# Shaping a minibinder against GDP-mannose 4,6-dehydratase

GDP-mannose 4,6-dehydratase catalyses the first step in converting GDP-mannose to GDP-fucose. The site studied here centred on a largely hydrophobic helix face, with its flanking loops and part of another helix.

Target sequence: MFQDVLELGNLNAERDWGFAGDYVRAMWQMLQQEQPDDYVIATGEKHTVREFTTLAFAHVDIHIQWVGEGLNEVGVDSSTGIVRVRVEPRYFRPAEVDLLVGDSSKARAQFNWEPSCSFQQLVQMMMDADLQSVSSER

Starting sequence of the 86-residue minibinder: GAWKRYKRSPGNYEFPAGSLKDFEKFLKENIKTYEELVEFMAEISGRSEKEVKAALKKYQKKHGVDLKKLTAKQKLDLMREIFKNQ

Folding the sequences together gives this model.
């Protein structure tokens, strides 16, 4: 189906989303340390899949209203009533990583690593980049 | 190039374990050509591409490596040496 409903797994799952550039910068910074070592790199903030999805759609002027619960929860465009998001059990991520939040205090102390943007800014950057990718060659 | 696409493709960033093996994997998958290496090094270090090329040529002369046939591990080694002590 063309421009079909987005199917997602557990909307209540929480994740620590970060900007890929910040992670690569951390990897570069740990390479610069006198002793090579491993570090946990994380923002330390958790946000739900629902929060991420809400902000992503808002970036393209689709304002999601969440209706229902559990496997019956849907995200509808509040201006049109069109269903844009549906829960699909097949896409549920069974791995337990959605409950983990890393402690980056070692990297923060050792080389002053900090995330460069807020969660909202991160979602905006991801959506802007996706739009650029669609308009360019791959 | 591939590095710019990687920046825009957040994927599953939930808690990447930061290790030198992870960085090696990133380089292997995303920084494949000399031009991509120069672009990446310039961006991440804040130096110009001209400065990066000069540093790479100096490294090549010192160590006798072929800048167009570097392994990911060699890319780690050169970045560590070139950027050591800022």
């Amino acid at each position: 189906m063309f421009q079909d409903v987005l199917e997602l797994g557990n909307l209540n799952a929480e994740r620590d989303w970060g900007f890929a550039g910040d992670y690569v910068r951390a990897m570069w910074q740990m390479l610069q340390q006198e002793q090579p070592d491993d570090y946990v790199i994380a923002t330390g903030e958790k946000h739900t899949v629902r929060e991420f999805t809400t902000l992503a759609f808002a970036h393209v002027d689709i304002h999601i209203q969440w209706v229902g619960e559990g496997l019956n929860e849907v995200g509808v465009d509040s201006s049109t009533g069109i269903v844009r998001v549906r829960v699909e059990p097949r896409y549920f991520r069974p791995a337990e990583v959605d409950l983990l939040v890393g402690d980056s205090s070692k990297a923060r102390a050792q080389f002053n690593w900090e995330p460069s943007c807020s969660f909202q800014q991160l979602v905006q950057m991801m959506m802007d980049a996706d739009l650029q990718s669609v308009s360019s060659e791959r | 190039g591939a590095w710019k696409r990687y920046k825009r493709s957040p994927g599953n960033y939930e808690f990447p374990a930061g290790s030198l093996k992870d960085f090696e994997k990133f380089l292997k998958e995303n920084i494949k050509t000399y031009e991509e290496l120069v672009e990446f090094m310039a961006e991440i270090s804040g130096r110009s591409e001209k400065e990066v090329k000069a540093a790479l040529k100096k490294y090549q002369k010192k160590h006798g490596v072929d800048l167009k046939k570097l392994t990911a591990k060699q890319k780690l080694d050169l970045m560590r040496e070139i950027f050591k002590n800022q």

A script made each mutant by swapping residues in the incumbent, the best design so far, and the two were then compared. All structures and binding effects were calculated and would need testing at the bench.

## The binder's footprint around the target helix

In the starting model, binder W3, Y6, F26, F40 and I44 gathered around target V24. Further along, binder F23, I44 and F83 met target W28, while binder L20, F23, L76 and R80 covered target L31.

The first mutant combined W to F at position 3 with S to T at position 19 and underperformed in silico. Binder W3 had rested on target V24, and binder S19 against target D38. A smaller ring may have covered the valine less well, but the mutant could not be placed reliably, and neither swap was tested alone.

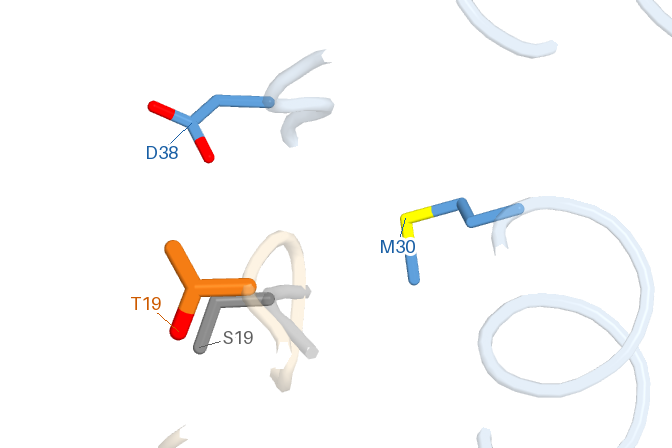
S to T at position 19 near target M30 and D38, with the old side chain gray, the new one orange and target residues blue. Only one of the repeated predictions is pictured each time, with dashes for its possible hydrogen bonds; a bond that most other predictions lack is treated as absent in the text.

Swapping D to F at position 22 was expected to reduce affinity. This aspartate in binder helix 2 had only grazed target M27. No dependable pose emerged, leaving it unclear why a ring so near a methionine did not help.

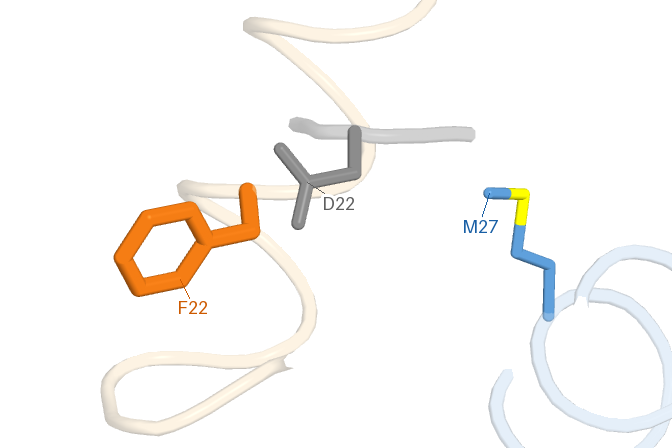
D to F at position 22, beside target M27.

R to L at position 80 probably underperformed in silico. From binder helix 5, the arginine had leaned on target L31 and hydrogen-bonded to the backbone of target L31 and Q33. A leucine side chain cannot donate such bonds, a plausible cost, although the mutant's placement was uncertain.

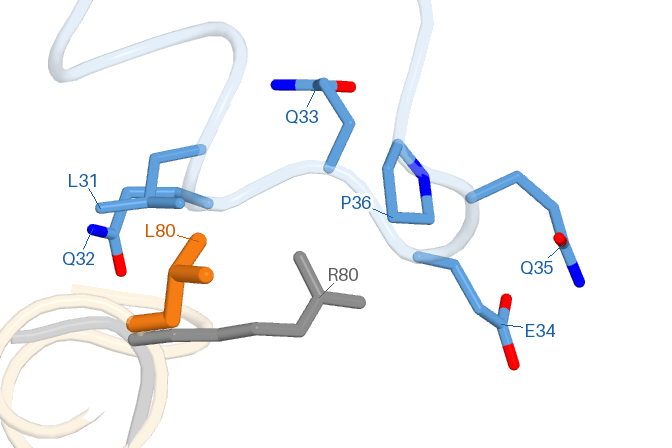
R to L at position 80, overlaid on the earlier pose, with target L31 through P36.

Together, Y to H at position 6 and F to Y at position 40 were predicted to destabilize the complex severely. Both original rings had touched target V24, and binder Y6 also met target A20. More polar rings may have suited this nonpolar patch poorly, but no trustworthy pose was obtained and the swaps' effects could not be separated.

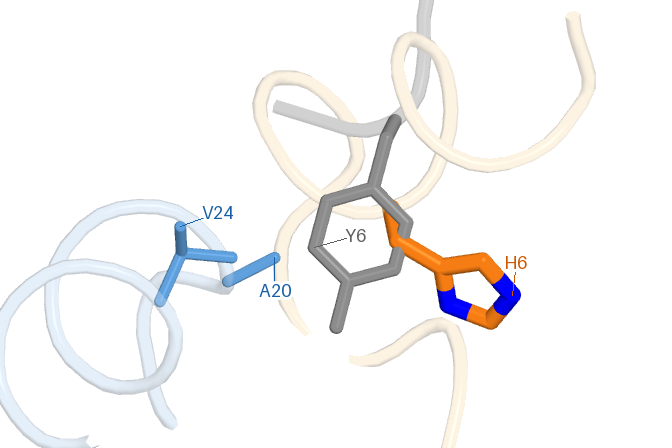
Y to H at position 6, with target A20 and V24.

The mutant carrying S to F at position 19 underperformed in silico. The loop serine had adjoined target D38, and the phenylalanine could not be located with confidence. Both mutants enlarging this residue had lost, perhaps because a small polar group better suited its acidic neighbour.

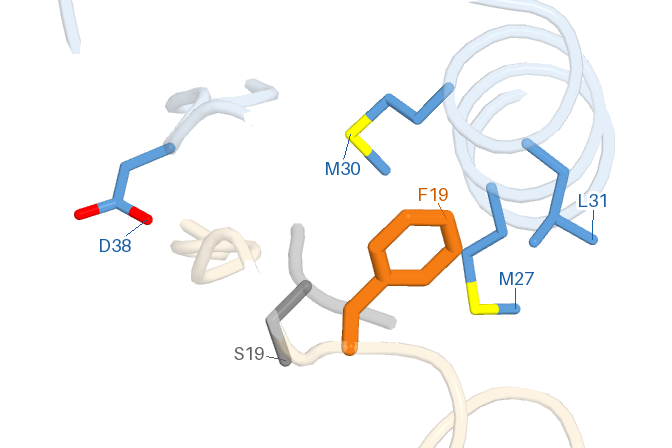
S to F at position 19, with target M27, M30, L31 and D38.

## The hydrophobic face around target M27 and W28

A large drop in affinity was expected from F to D at position 23. The ring had extended from binder helix 2 onto target M27, W28 and L31. The mutant had no reliable pose, but burying a carboxylate among these residues would presumably strip away its water without supplying a partner charge.

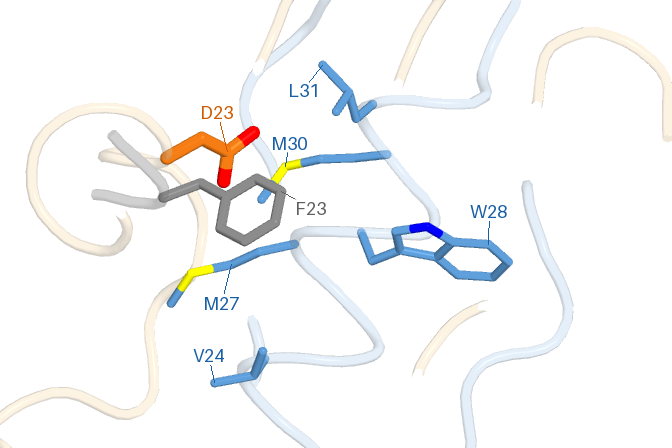
F to D at position 23, overlaid on the earlier pose, with target M27, W28 and L31.

I to T at position 44 was predicted to destabilize the complex. The isoleucine, in binder helix 3, had spanned target V24, R25 and W28. Threonine may have been too short to cover that surface, though the new arrangement remained unresolved.

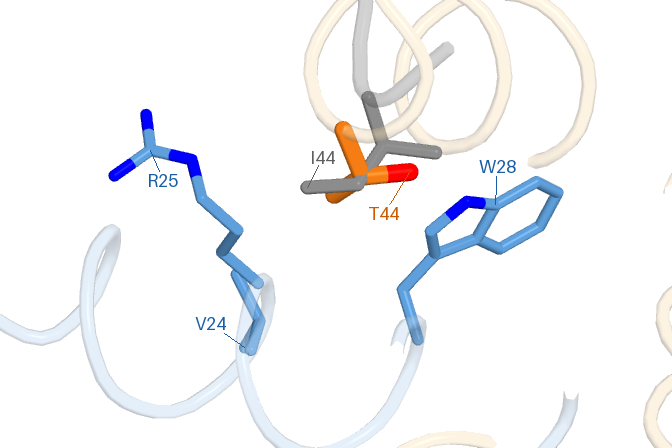
I to T at position 44, facing target V24, R25 and W28.

Pairing Y to E at position 13 with I to L at position 44 also underperformed in silico. Binder Y13 had lain against target A20 and Y23, with a backbone hydrogen bond to the latter. Trading its ring for a charge could have hurt, as could reshaping the contact with target W28; no credible pose was available to distinguish them.

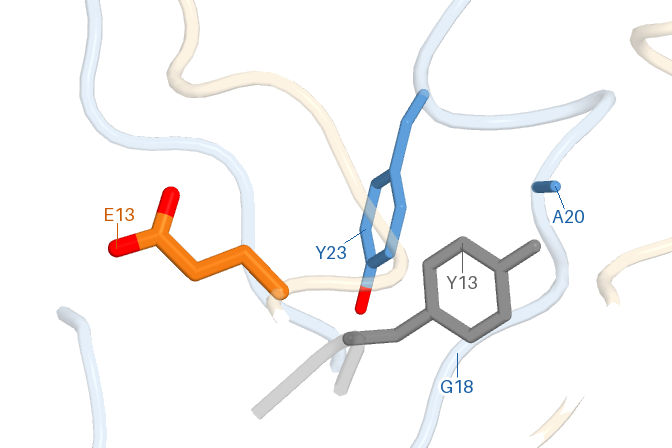
Y to E at position 13, overlaid on the earlier pose, with target G18, A20 and Y23.

F to L at position 23 was expected to reduce affinity, so the starting design remained the incumbent. Leucine kept the hydrophobic character of the ring that had covered target M27, W28 and L31, yet gave no convincing pose. Hydrophobicity alone was apparently insufficient.

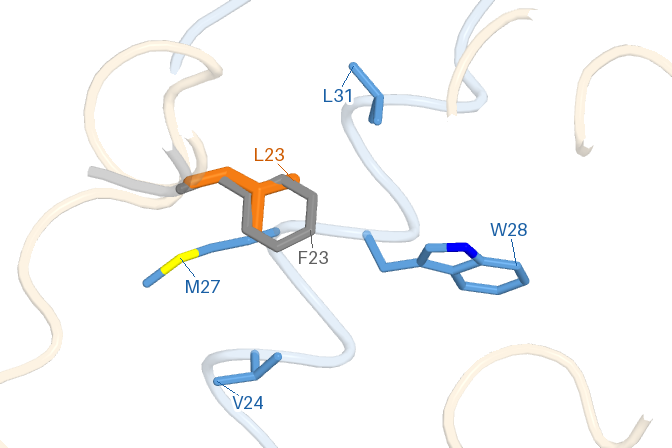
F to L at position 23, overlaid on the earlier pose, with target V24, M27, W28 and L31.

With I to Q at position 44, the mutant outperformed the incumbent in silico and replaced it. Glutamine retained the contact with target W28 but gave up target V24 and R25, while binder F40 also reached the tryptophan. Being longer and more flexible than isoleucine or threonine, glutamine may have lain against the indole while keeping its amide hydrated.

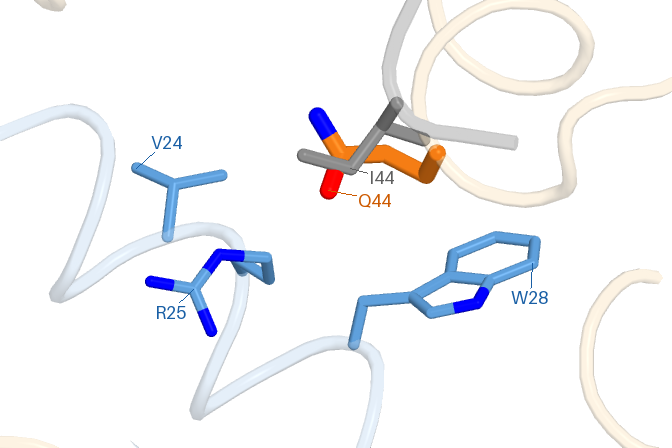
I to Q at position 44, facing target V24, R25 and W28.

G to V at position 11 together with F to I at position 23 was expected to enhance affinity, and both swaps were carried forward. Where the loop glycine had skimmed target D16, valine brushed target G18, A20 and L122. Isoleucine kept target M27 and L31 but exchanged W28 for M30. Binder F26, S45 and M79 gained contacts with target M27, W28 and L31, respectively, while binder F40 left the tryptophan. Isoleucine's branching may have fitted where leucine's had not, but neither swap could be credited alone.

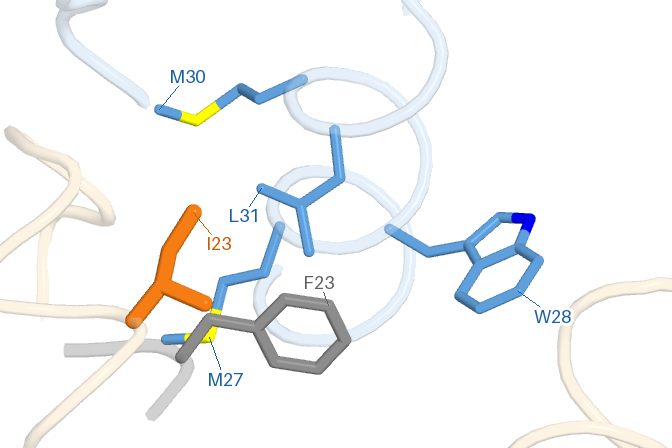
F to I at position 23, with target M27, W28, M30 and L31.

F to A at position 15 left predicted affinity essentially unchanged and was not retained. The loop phenylalanine had made only glancing contact with target Y23, whereas alanine settled against it. The large ring therefore seemed dispensable.

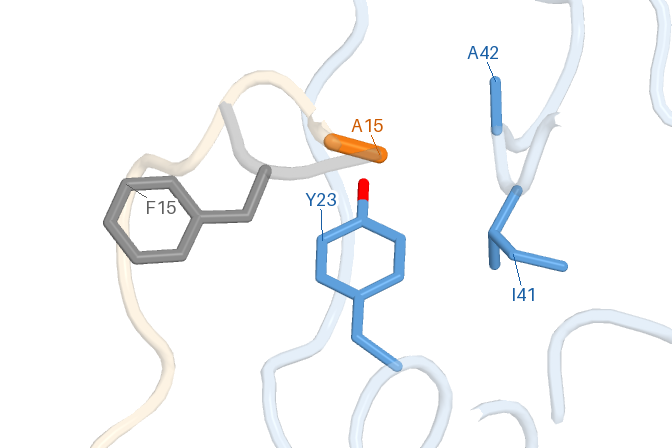
F to A at position 15, near target Y23, I41 and A42.

S to I at position 45 was predicted to destabilize the complex greatly. The serine in binder helix 3 had sat against target W28, but isoleucine found no consistent partner. Binder I23 lost target M30, binder M41 lost target W28, and binder M79 lost its backbone hydrogen bond to target Q32. Such scattered losses suggested that the extra bulk had shifted the binder.

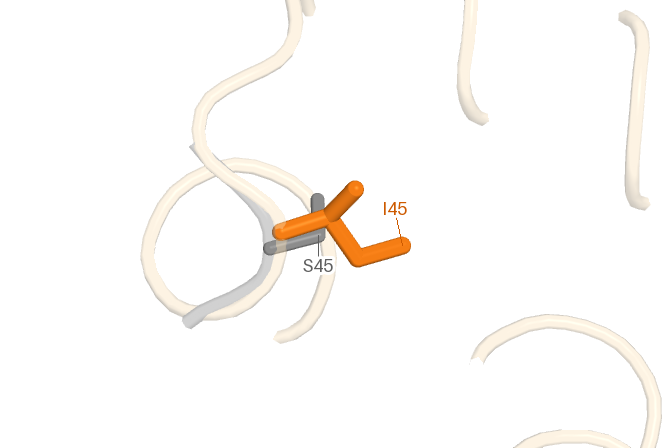
S to I at position 45, with the old binder overlaid on the new pose and no target residue near enough to draw.

Combining V to A at position 11 with Q to I at position 44 underperformed by a wide margin in silico. Alanine met target W17 in place of valine's light contacts, and isoleucine, like glutamine, touched target W28. Binder S19 regained target D38, but binder M41 and M79 left the tryptophan, and the latter lost its bond to target Q32. This agreed with the earlier preference for glutamine, although the alanine may have contributed.

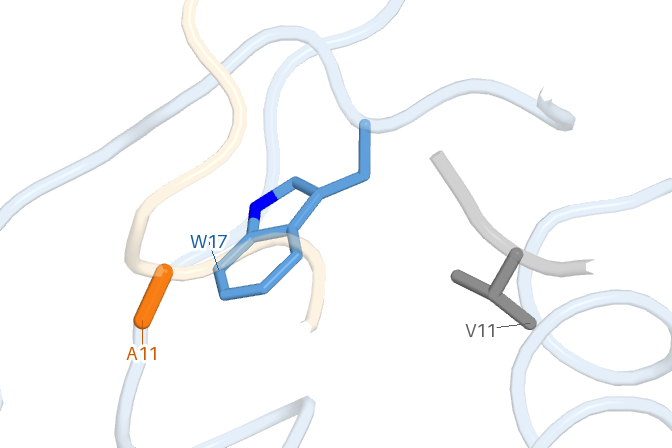
V to A at position 11 near target W17, with the old binder overlaid on the new pose.

## The binder's loops and their neighbours

G to L at position 18 was predicted to stabilize the complex, and this mutant became the incumbent. Glycine had offered a backbone-to-backbone hydrogen bond with target Y39. Leucine preserved it and added contacts with target Y23, M27, M30 and I41, apparently filling a vacant hydrophobic pocket. Binder W3 also regained target V24, while binder Y13 met target G18 and hydrogen-bonded to the backbone of target F19.

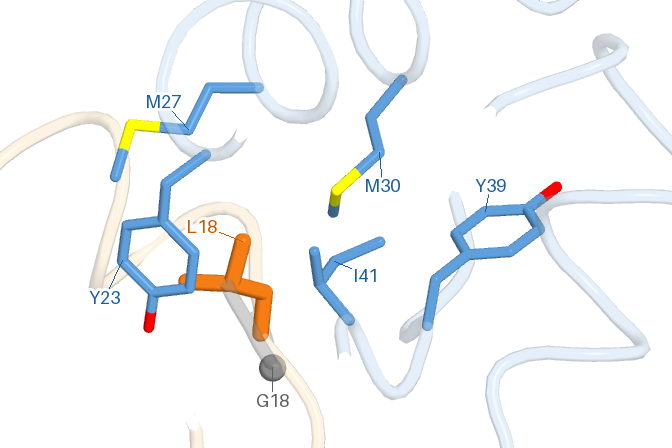
G to L at position 18, with target Y23, M27, M30, Y39 and I41.

F to M at position 15 plus I to K at position 23 was expected to reduce affinity sharply. Neither residue at position 15 engaged the target steadily. Lysine kept isoleucine's contacts with target M27 and M30 but lost L31. Binder A17 left target V40, and binder R80 replaced binder L20 on target P36. As with aspartate, a charge on the hydrophobic face seemed the likelier cause, though lysine was not tested alone.

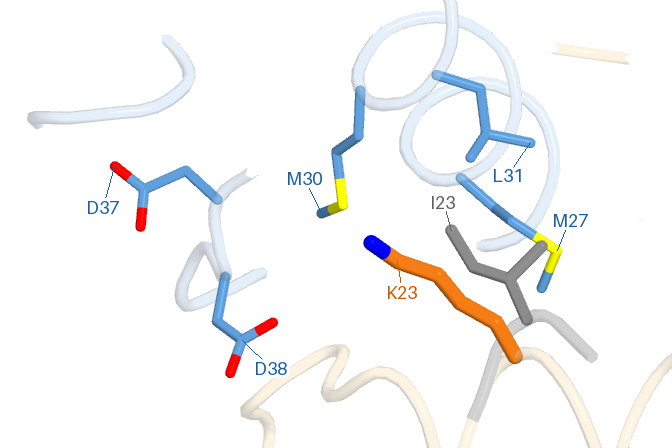
I to K at position 23, with target M27, M30, L31, D37 and D38.

K to R at position 84 performed on a par with the incumbent in silico and was set aside. This loop residue's contact moved from target E34 to Q32, suggesting that the rim accommodated either long, basic side chain.

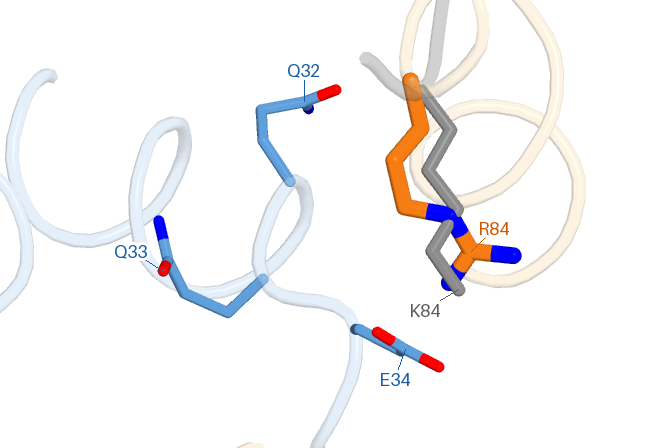
K to R at position 84, beside target Q32, Q33 and E34.

Little change in affinity was expected from P to R at position 10, and proline stayed. It had rested on target M126, whereas arginine only skirted target G18 and A20. Binder Y13 gained target R15 but lost its backbone bond to target D16, and binder V11 lost both its backbone bond to target G18 and its contact with target A20. The contacts did not explain why these losses cost so little.

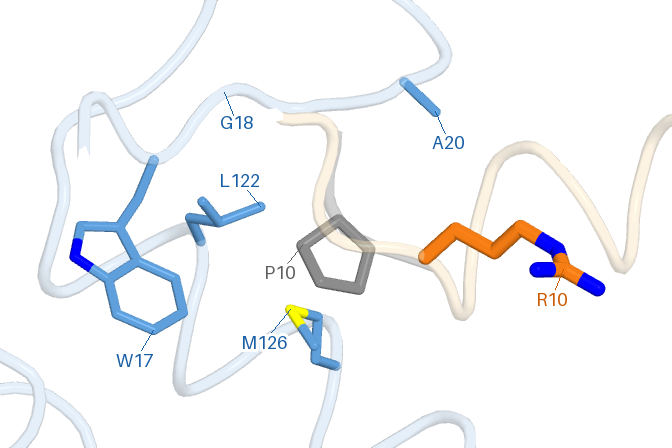
P to R at position 10, with target W17, G18, A20, L122 and M126.

S to G at position 9 was predicted to leave the complex about as stable as before and was not adopted. Serine had scarcely reached target A20, while glycine formed a backbone-to-backbone hydrogen bond with it. Greater loop flexibility may have offset that gain.

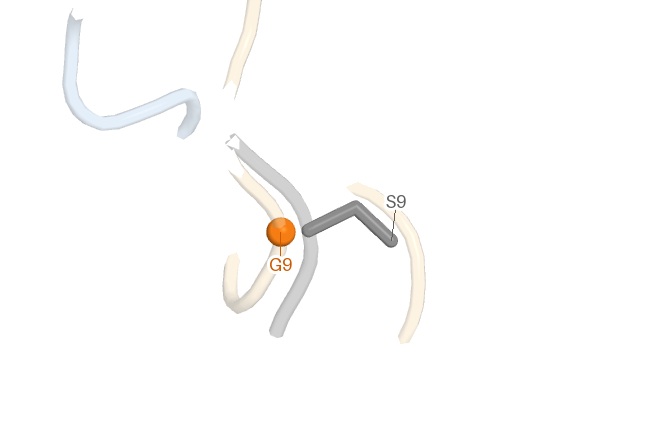
S to G at position 9, with no target residue near enough to draw.

## The assembled interface

The best design carried G to V at position 11, G to L at position 18, F to I at position 23 and I to Q at position 44. It far outperformed the starting design in silico, and its interface was modelled with confidence.

Final sequence: GAWKRYKRSPVNYEFPALSLKDIEKFLKENIKTYEELVEFMAEQSGRSEKEVKAALKKYQKKHGVDLKKLTAKQKLDLMREIFKNQ

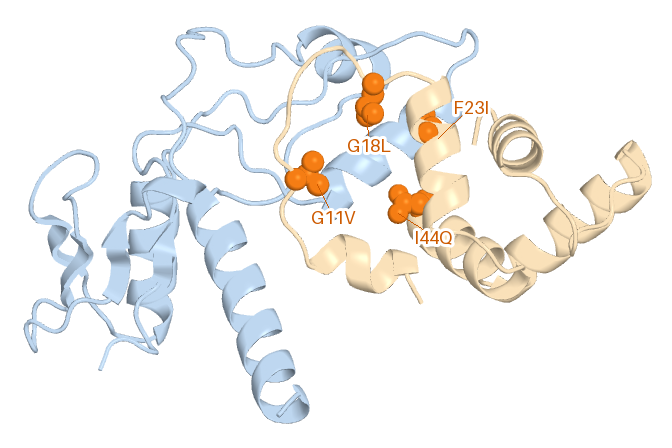
The final complex, with the target pale blue, the binder pale orange and side chains that differ from the start as orange spheres.

The predictions favored closely fitted nonpolar side chains over target Y23, M27, M30 and L31. Leucine at binder position 18 helped on its own, while isoleucine at position 23 was supported only alongside valine at position 11. Beside target W28, they preferred flexible glutamine at binder position 44 and small serine at position 45, so a hydrophobic surface did not always call for a more hydrophobic partner.

More tentatively, they favored keeping the binder's original aromatics at positions 3, 6 and 40 around target V24, tyrosine at position 13 against target Y23 and the adjoining loops, and arginine at position 80 for hydrogen bonds to the target backbone. Binder positions 9, 10, 15 and 84 each tolerated a single swap. In these models, the changes to avoid in the binder were a charge or leucine at position 23, threonine or isoleucine at position 44, and bulky hydrophobic residues at positions 19, 22 and especially 45.